# Side-chain replacements in a nanobody against a GNAT acetyltransferase

Target, an acetyltransferase (GNAT) domain-containing protein from Bacillaceae: MKTTTEVNFTKVTEQQQGAAKDIILEGFKEYFGFIDHTMNPDLNNIYRHYNMNGNAFYVGEIEDWIICTGAITKESESTARIERMSVKKEYRRQGIAQKMLFHLEKQAGKMGYSKIVMETNKEWPSAINLYNTNGYTPFKRDSQRIHMLKEL

Starting nanobody: EVQLVESGGGLVQPGGSLRLSCAASGFSIYDNGLIGWVRRAPGKGEELVAYIFPRVGWTDYADSVKGRFTISADISKNTAYLQMNSLRVEDTAVYYCAKYSDDIDGEPEHWGQGTLVTVSS

This is the structural model for those sequences.
């Protein structure tokens, strides 16, 4: 892994939300083979949706390029949900998803949360492994999803 | 050096059983997240049939094998197992043990060489 590239994590701006959406949708296309634009209404206005109290959407940047995303939403007063994790294809396998995850955990703690939950497709083993190797453990499954948690 | 060595494949009649082994070296299966079994049949893509997080003992299965296959791990031998019961012709495939990356989107970080399972009457 190269160590020469520093990723800056910042809250998404209104100007950046289009680029952030594109990264997330490209990930969907890779996993599902299609994009259903009606199924993810939060992506139609990321800035407004994640500006609500208890939420936050972060982008990771190298220079001026947005290369990854991650979001926090309020599940309860003490529990945050992580969602919308994505990394641009050419930047994968460089530890960037782990750095975003660490950033989200730090921010969730600052926002007053003591526990993080998330869910991911049970057929996406690398995503599941990312969370497990970072201290998340499974606690519930349904037909398509594995639900994982970490105490902060 | 990370290595995964599969064994236990073979020819079996429908309804039979086989036990596959995946001996891991170069890393601890207890410390490294999930280990999975992936199969490839001719003309079909990859299917993740089962995985285990050895540290917590969590397992999951593809719907196509649920109730028939059981994944387990022996930490002291650094080995994962796939017990395959009630085998069907459609289970015919090369089975690979896989260690996955810890990135959002990625193929297995390491594969074994695979072991062939043929189910035929």
């Amino acid at each position: 892994m190269k160590t020469t590239t520093e990723v800056n994590f910042t809250k998404v701006t209104e100007q950046q939300q289009g680029a952030a959406k594109d990264i997330i949708l490209e990930g969907f296309k890779e996993y599902f083979g299609f994009i259903d634009h009606t199924m993810n209404p939060d992506l139609n206005n990321i800035y407004r949706h994640y500006n609500m109290n208890g939420n936050a959407f972060y982008v990771g940047e190298i220079e001026d390029w947005i290369i990854c995303t991650g979001a926090i939403t309020k599940e309860s007063e003490s529990t945050a949900r992580i969602e919308r994790m994505s990394v641009k294809k050419e930047y994968r396998r460089q530890g960037i998803a782990q750095k975003m995850l660490f950033h989200l955990e730090k921010q969730a703690g600052k926002m007053g949360y003591s526990k993080i939950v998330m869910e991911t497709n049970k057929e996406w083993p690398s995503a599941i492994n990312l969370y497990n190797t970072n201290g998340y453990t499974p606690f519930k499954r349904d037909s398509q999803r594995i639900h994982m948690l970490k105490e902060l | 050096e990370v290595q995964l060595v599969e064994s236990g494949g073979g020819l079996v009649q429908p309804g039979g059983s086989l036990r596959l082994s995946c001996a891991a070296s170069g890393f601890s299966i207890y410390d490294n997240g999930l280990i999975g079994w992936v199969r490839r049949a001719p003309g079909k893509g990859e299917e993740l049939v089962a995985y285990i997080f050895p540290r917590v003992g969590w397992t999951d299965y593809a719907d196509s094998v649920k109730g028939r296959f059981t994944i387990s791990a022996d930490i002291s031998k650094n080995t994962a197992y796939l017990q395959m019961n009630s085998l069907r012709v459609e289970d015919t495939a090369v089975y690979y043990c896989a260690k996955y990356s810890d990135d959002i989107d990625g193929e297995p970080e390491h594969w074994g060489q695979g072991t062939l399972v043929t189910v035929s009457s």

The target site includes a helix from Pro125 to Thr133, a strand carrying Pro138 and Arg141, and loop residues around Met85 and Arg92. Numbering is sequential along each chain. All structures and binding outcomes here are computed predictions, not measurements. Each design is compared with the baseline, the best design so far.

## Leucine in place of Ile104

In the binder's CDR3, Ile104 rests against target Met85, Ala97 and Leu130. What does its isomer leucine do?

Prediction: Binding improves in the model, and this becomes the baseline. Leu104 keeps those contacts and adds target Ser86 and Ala127. Branching farther from the backbone probably suits this largely nonpolar pocket.

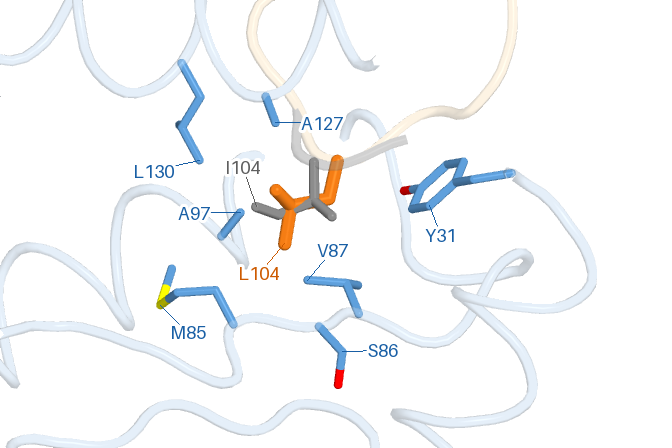
Leucine (orange) in place of Ile104 (gray), with target Met85, Ala97, Ala127 and Leu130 (blue). Throughout, dashed lines are the polar contacts of just the one model drawn; the description keeps to bonds found in a majority of the models.

## Tyrosine in place of Asp105

Binder Asp105 forms a salt bridge with target Arg93 but lies near the like-charged Glu30. How does a neutral ring fare?

Prediction: Predicted binding is unchanged, and the baseline stays. Tyr105 lies against target Tyr31, Ser86, Val87 and Arg92. New packing and relief from repulsion may only offset the lost salt bridge.

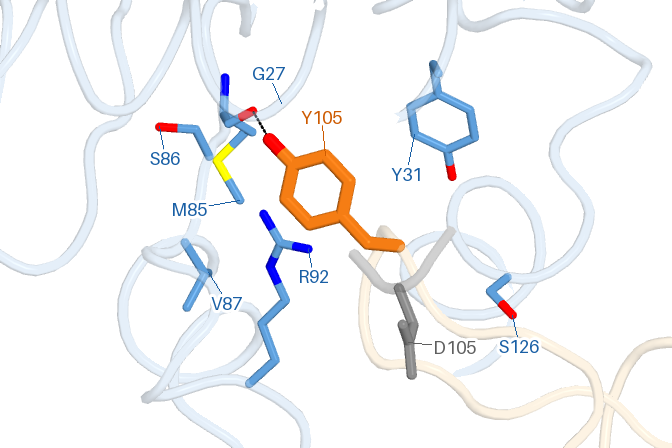
Tyrosine in place of Asp105, with target Tyr31, Ser86, Val87 and Arg92.

## Leucine in place of Tyr100

Tyr100 in CDR3 leans on target Pro125, and its backbone hydrogen-bonds to Asn129. What happens with leucine?

Prediction: The modelled interaction gets weaker, so Tyr100 stays. Both contacts persist, leaving the cause unclear, though a flat ring may cover proline better.

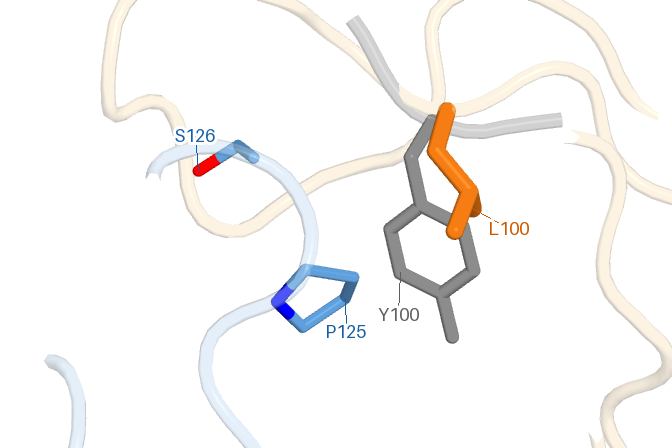
Leucine in place of Tyr100, with target Pro125 and Ser126.

## Phenylalanine in place of Leu34

Leu34 in CDR1 nestles against target Pro125, Ile128 and Asn129. What does a larger hydrophobic side chain do?

Prediction: This design is far less likely to bind, by the model, and is dropped. No reliable binding arrangement emerges, perhaps because the ring cannot fit against the helix.

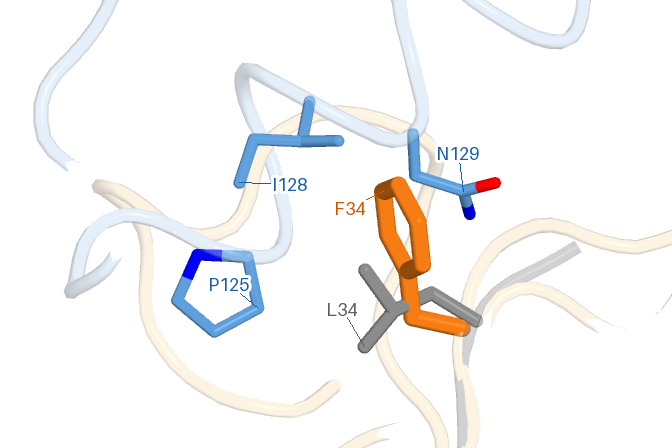
Phenylalanine in place of Leu34, overlaid on the baseline's pose, with target Pro125, Ile128 and Asn129.

## Alanine in place of Gly33

Binder Gly33 only grazes target Asn129 and Asn132. Does adding a methyl group matter?

Prediction: The design comes out level in the prediction and is not kept. Ala33 merely brushes target Asn129, probably too lightly to contribute.

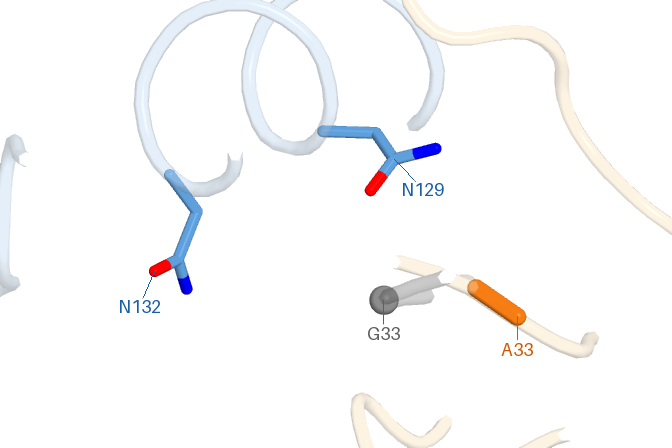
Alanine in place of Gly33, with target Asn129 and Asn132.

## Asparagine in place of Asp102, proline in place of Gly106

In CDR3, Asp102 touches target Asn129, while Gly106 skims target Glu30, Tyr31 and Arg92. What follows from replacing both?

Prediction: The pair is predicted to improve binding and enters the baseline. Asn102 adds contact with target Leu130 and a hydrogen bond to Thr133. Pro106 rests on target Glu30 and may stiffen the binder's loop. This design alone cannot apportion the credit.

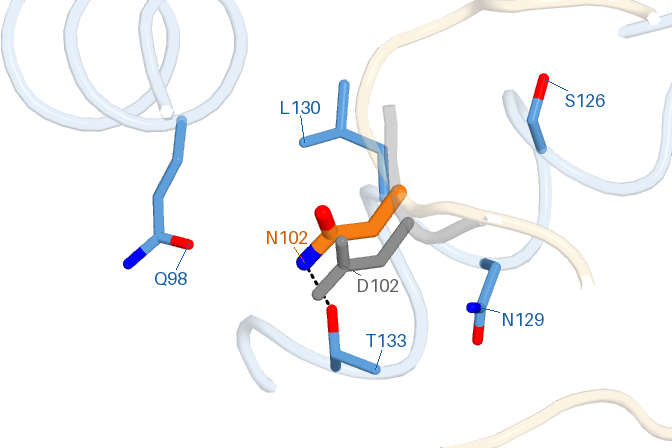
Asparagine in place of Asp102, with target Asn129, Leu130 and Thr133.

## Serine in place of Leu34, aspartate in place of Asn102

Binder Leu34 now touches target Pro125 and Asn129, and binder Asn102 reaches Asn129, Leu130 and Thr133. How do serine and aspartate compare?

Prediction: Predicted binding is about the same, and neither is kept. Ser34 trades packing for a hydrogen bond to target Asn129, while Asp102 retains only its Asn129 contact. The new bond may compensate for the lost packing.

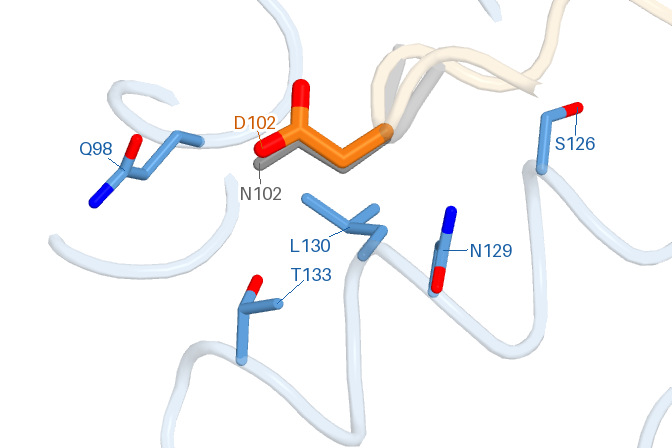
Aspartate in place of Asn102, one of the paired replacements, with target Asn129, Leu130 and Thr133.

## Aspartate in place of Asn102

Binder Asn102 hydrogen-bonds to target Thr133. What if it alone returns to aspartate?

Prediction: The modelled interaction holds steady, and the baseline keeps Asn102. Aspartate loses the contacts with target Thr133 and Leu130 at no evident cost, suggesting that binder Pro106 supplies most of the earlier gain.

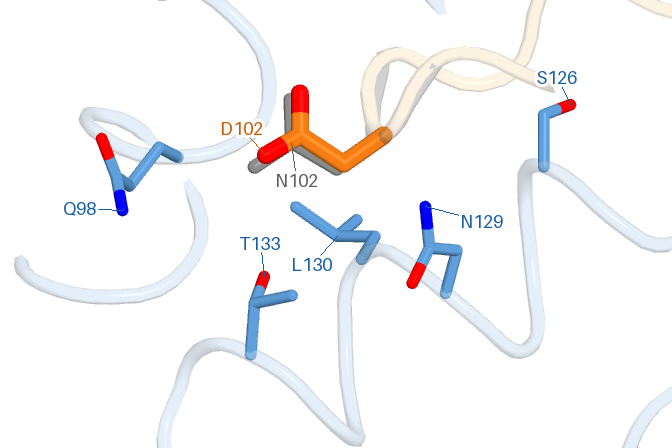
Aspartate in place of Asn102, with target Gln98, Asn129, Leu130 and Thr133.

## Leucine in place of Phe53

Phe53 in CDR2 sits against target Ile128. How does a smaller, nonaromatic side chain fare?

Prediction: It comes out ahead in the prediction and becomes the baseline. Leu53 touches target Asn132 as well as Ile128, and may follow the helix surface more easily than a rigid ring.

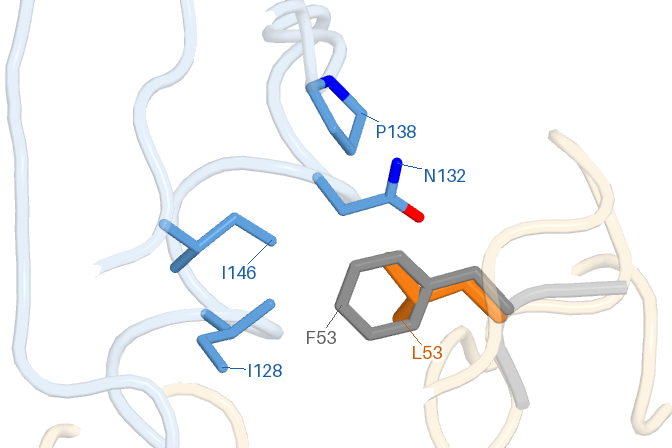
Leucine in place of Phe53, with target Ile128, Asn132, Pro138 and Ile146.

## Serine in place of Trp58

Trp58 in CDR2 covers target Pro138, Arg141 and Ile146. What does a small polar residue do here?

Prediction: Serine is predicted to impair binding, so Trp58 stays. Ser58 hydrogen-bonds to target Arg141, but the packing disappears, as does binder Thr59's backbone bond to that arginine. The patch apparently prefers a broad, nonpolar face.

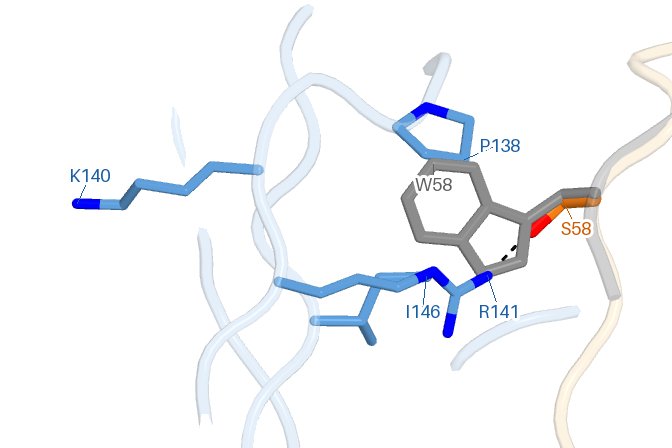
Serine in place of Trp58, with target Pro138, Arg141 and Ile146.

## Phenylalanine in place of Asn32, methionine in place of Asp103

Binder Asn32 hardly reaches target Asn129 and Thr133. Binder Asp103 lies against target Arg92 and Arg93, hydrogen-bonding to the latter's backbone. What if both turn hydrophobic?

Prediction: Predicted binding is reduced, and the pair is dropped. Phe32 gains a backbone hydrogen bond to target Asn129, while Met103 keeps only packing against Arg93. Losing an acid beside the arginines may be the cause, but neither replacement is tested alone.

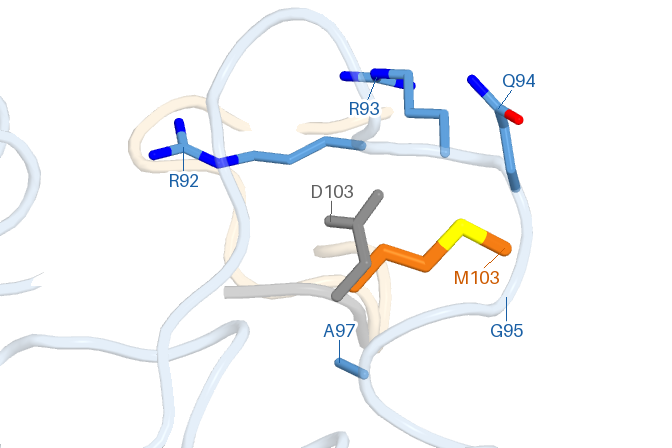
Methionine in place of Asp103, with target Arg92, Arg93 and Gln94.

## Glutamate in place of Asn32

Binder Asn32 sits at the fringe of target Asn129 and Thr133. Does a negative charge matter there?

Prediction: The design is about as likely to bind, by the model, and the baseline stays. Glu32 remains peripheral and forms no salt bridge, which probably explains the tie.

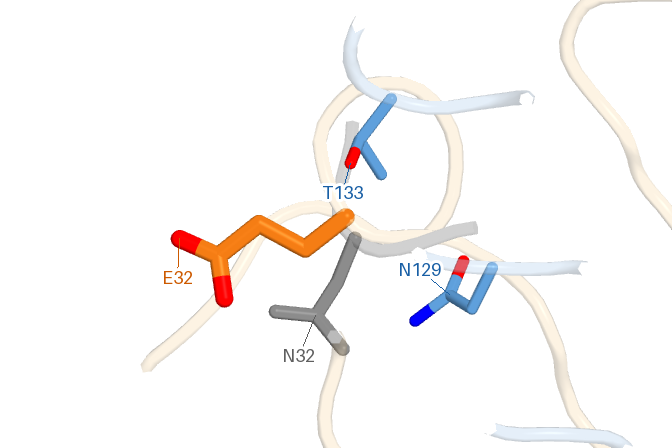
Glutamate in place of Asn32, with target Asn129 and Thr133.

## Aspartate in place of Glu109

Glu109 in CDR3 lies along target Arg93. How does a shorter acid compare?

Prediction: Predicted binding is unchanged, so Glu109 stays. Asp109 forms a salt bridge with target Arg93, perhaps worth about as much as the packing it replaces.

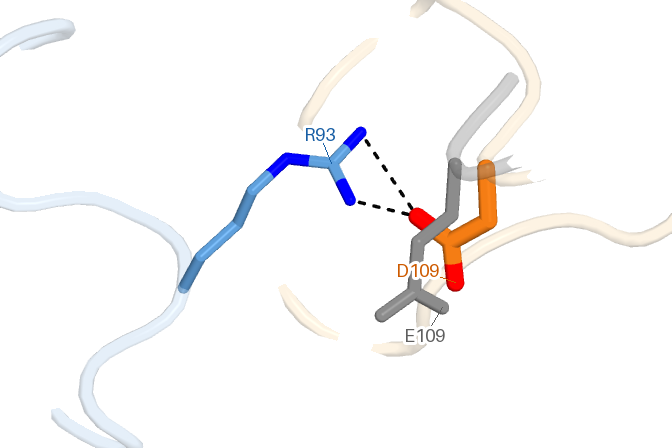
Aspartate in place of Glu109, with target Arg93.

## Proline in place of Asn102

Binder Asn102 now hydrogen-bonds to target Gln98 and Thr133 and touches Asn129 and Leu130. What does proline do?

Prediction: The design ties in the prediction and is not kept. Pro102 rests on target Asn129 and Thr133 without those hydrogen bonds, again suggesting that they are dispensable.

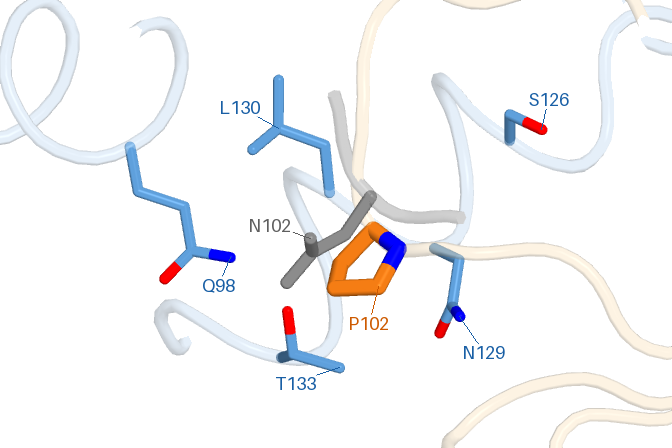
Proline in place of Asn102, with target Gln98, Asn129 and Thr133.

## Asparagine in place of Gly33

Binder Gly33 lightly brushes target Asn129, Asn132 and Thr133. What does an amide side chain change?

Prediction: The modelled interaction is essentially the same, and Gly33 stays. Like alanine, Asn33 only grazes target Asn129, so this position seems to contribute little.

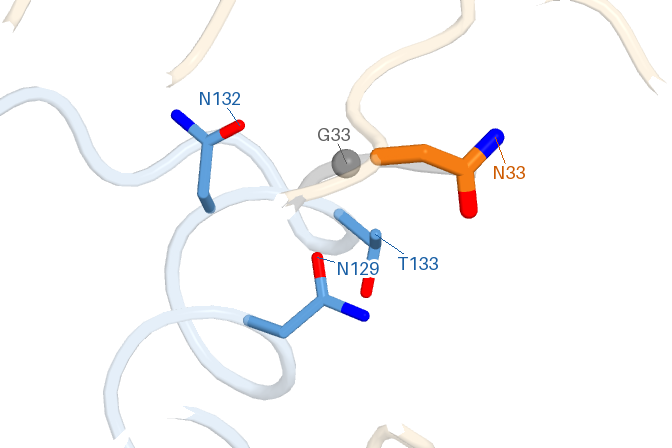
Asparagine in place of Gly33, with target Asn129, Asn132 and Thr133.

## What does this target want from a binder?

The best design carries Leu53, Leu104, Asn102 and Pro106: EVQLVESGGGLVQPGGSLRLSCAASGFSIYDNGLIGWVRRAPGKGEELVAYILPRVGWTDYADSVKGRFTISADISKNTAYLQMNSLRVEDTAVYYCAKYSNDLDPEPEHWGQGTLVTVSS

It comes out far ahead of the starting nanobody in the prediction, with moderate confidence in its modelled interface.

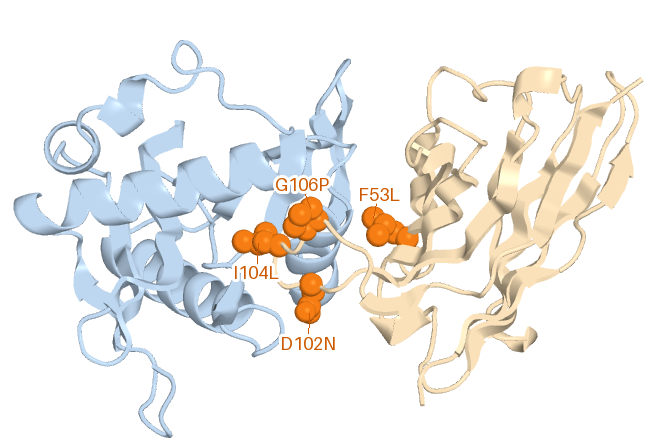
The final complex, with the target pale blue, the binder pale orange and the replaced side chains as orange spheres.

The predictions favor well-fitted hydrophobic side chains on the binder: Leu104 in the pocket by target Met85 and Leu130, Leu53 against Ile128, Tyr100 over Pro125, and Trp58 across Pro138, Arg141 and Ile146. They also appear to favor proline at binder position 106 and, less certainly, aspartate at 103 beside the target's arginines.

Binder positions 33, 102, 105 and 109 tolerate the alternatives tried, and 32 accepts glutamate. The predictions argue against a bulky ring at 34, giving up the aromatic side chains at 58 or 100, and making 32 and 103 hydrophobic together.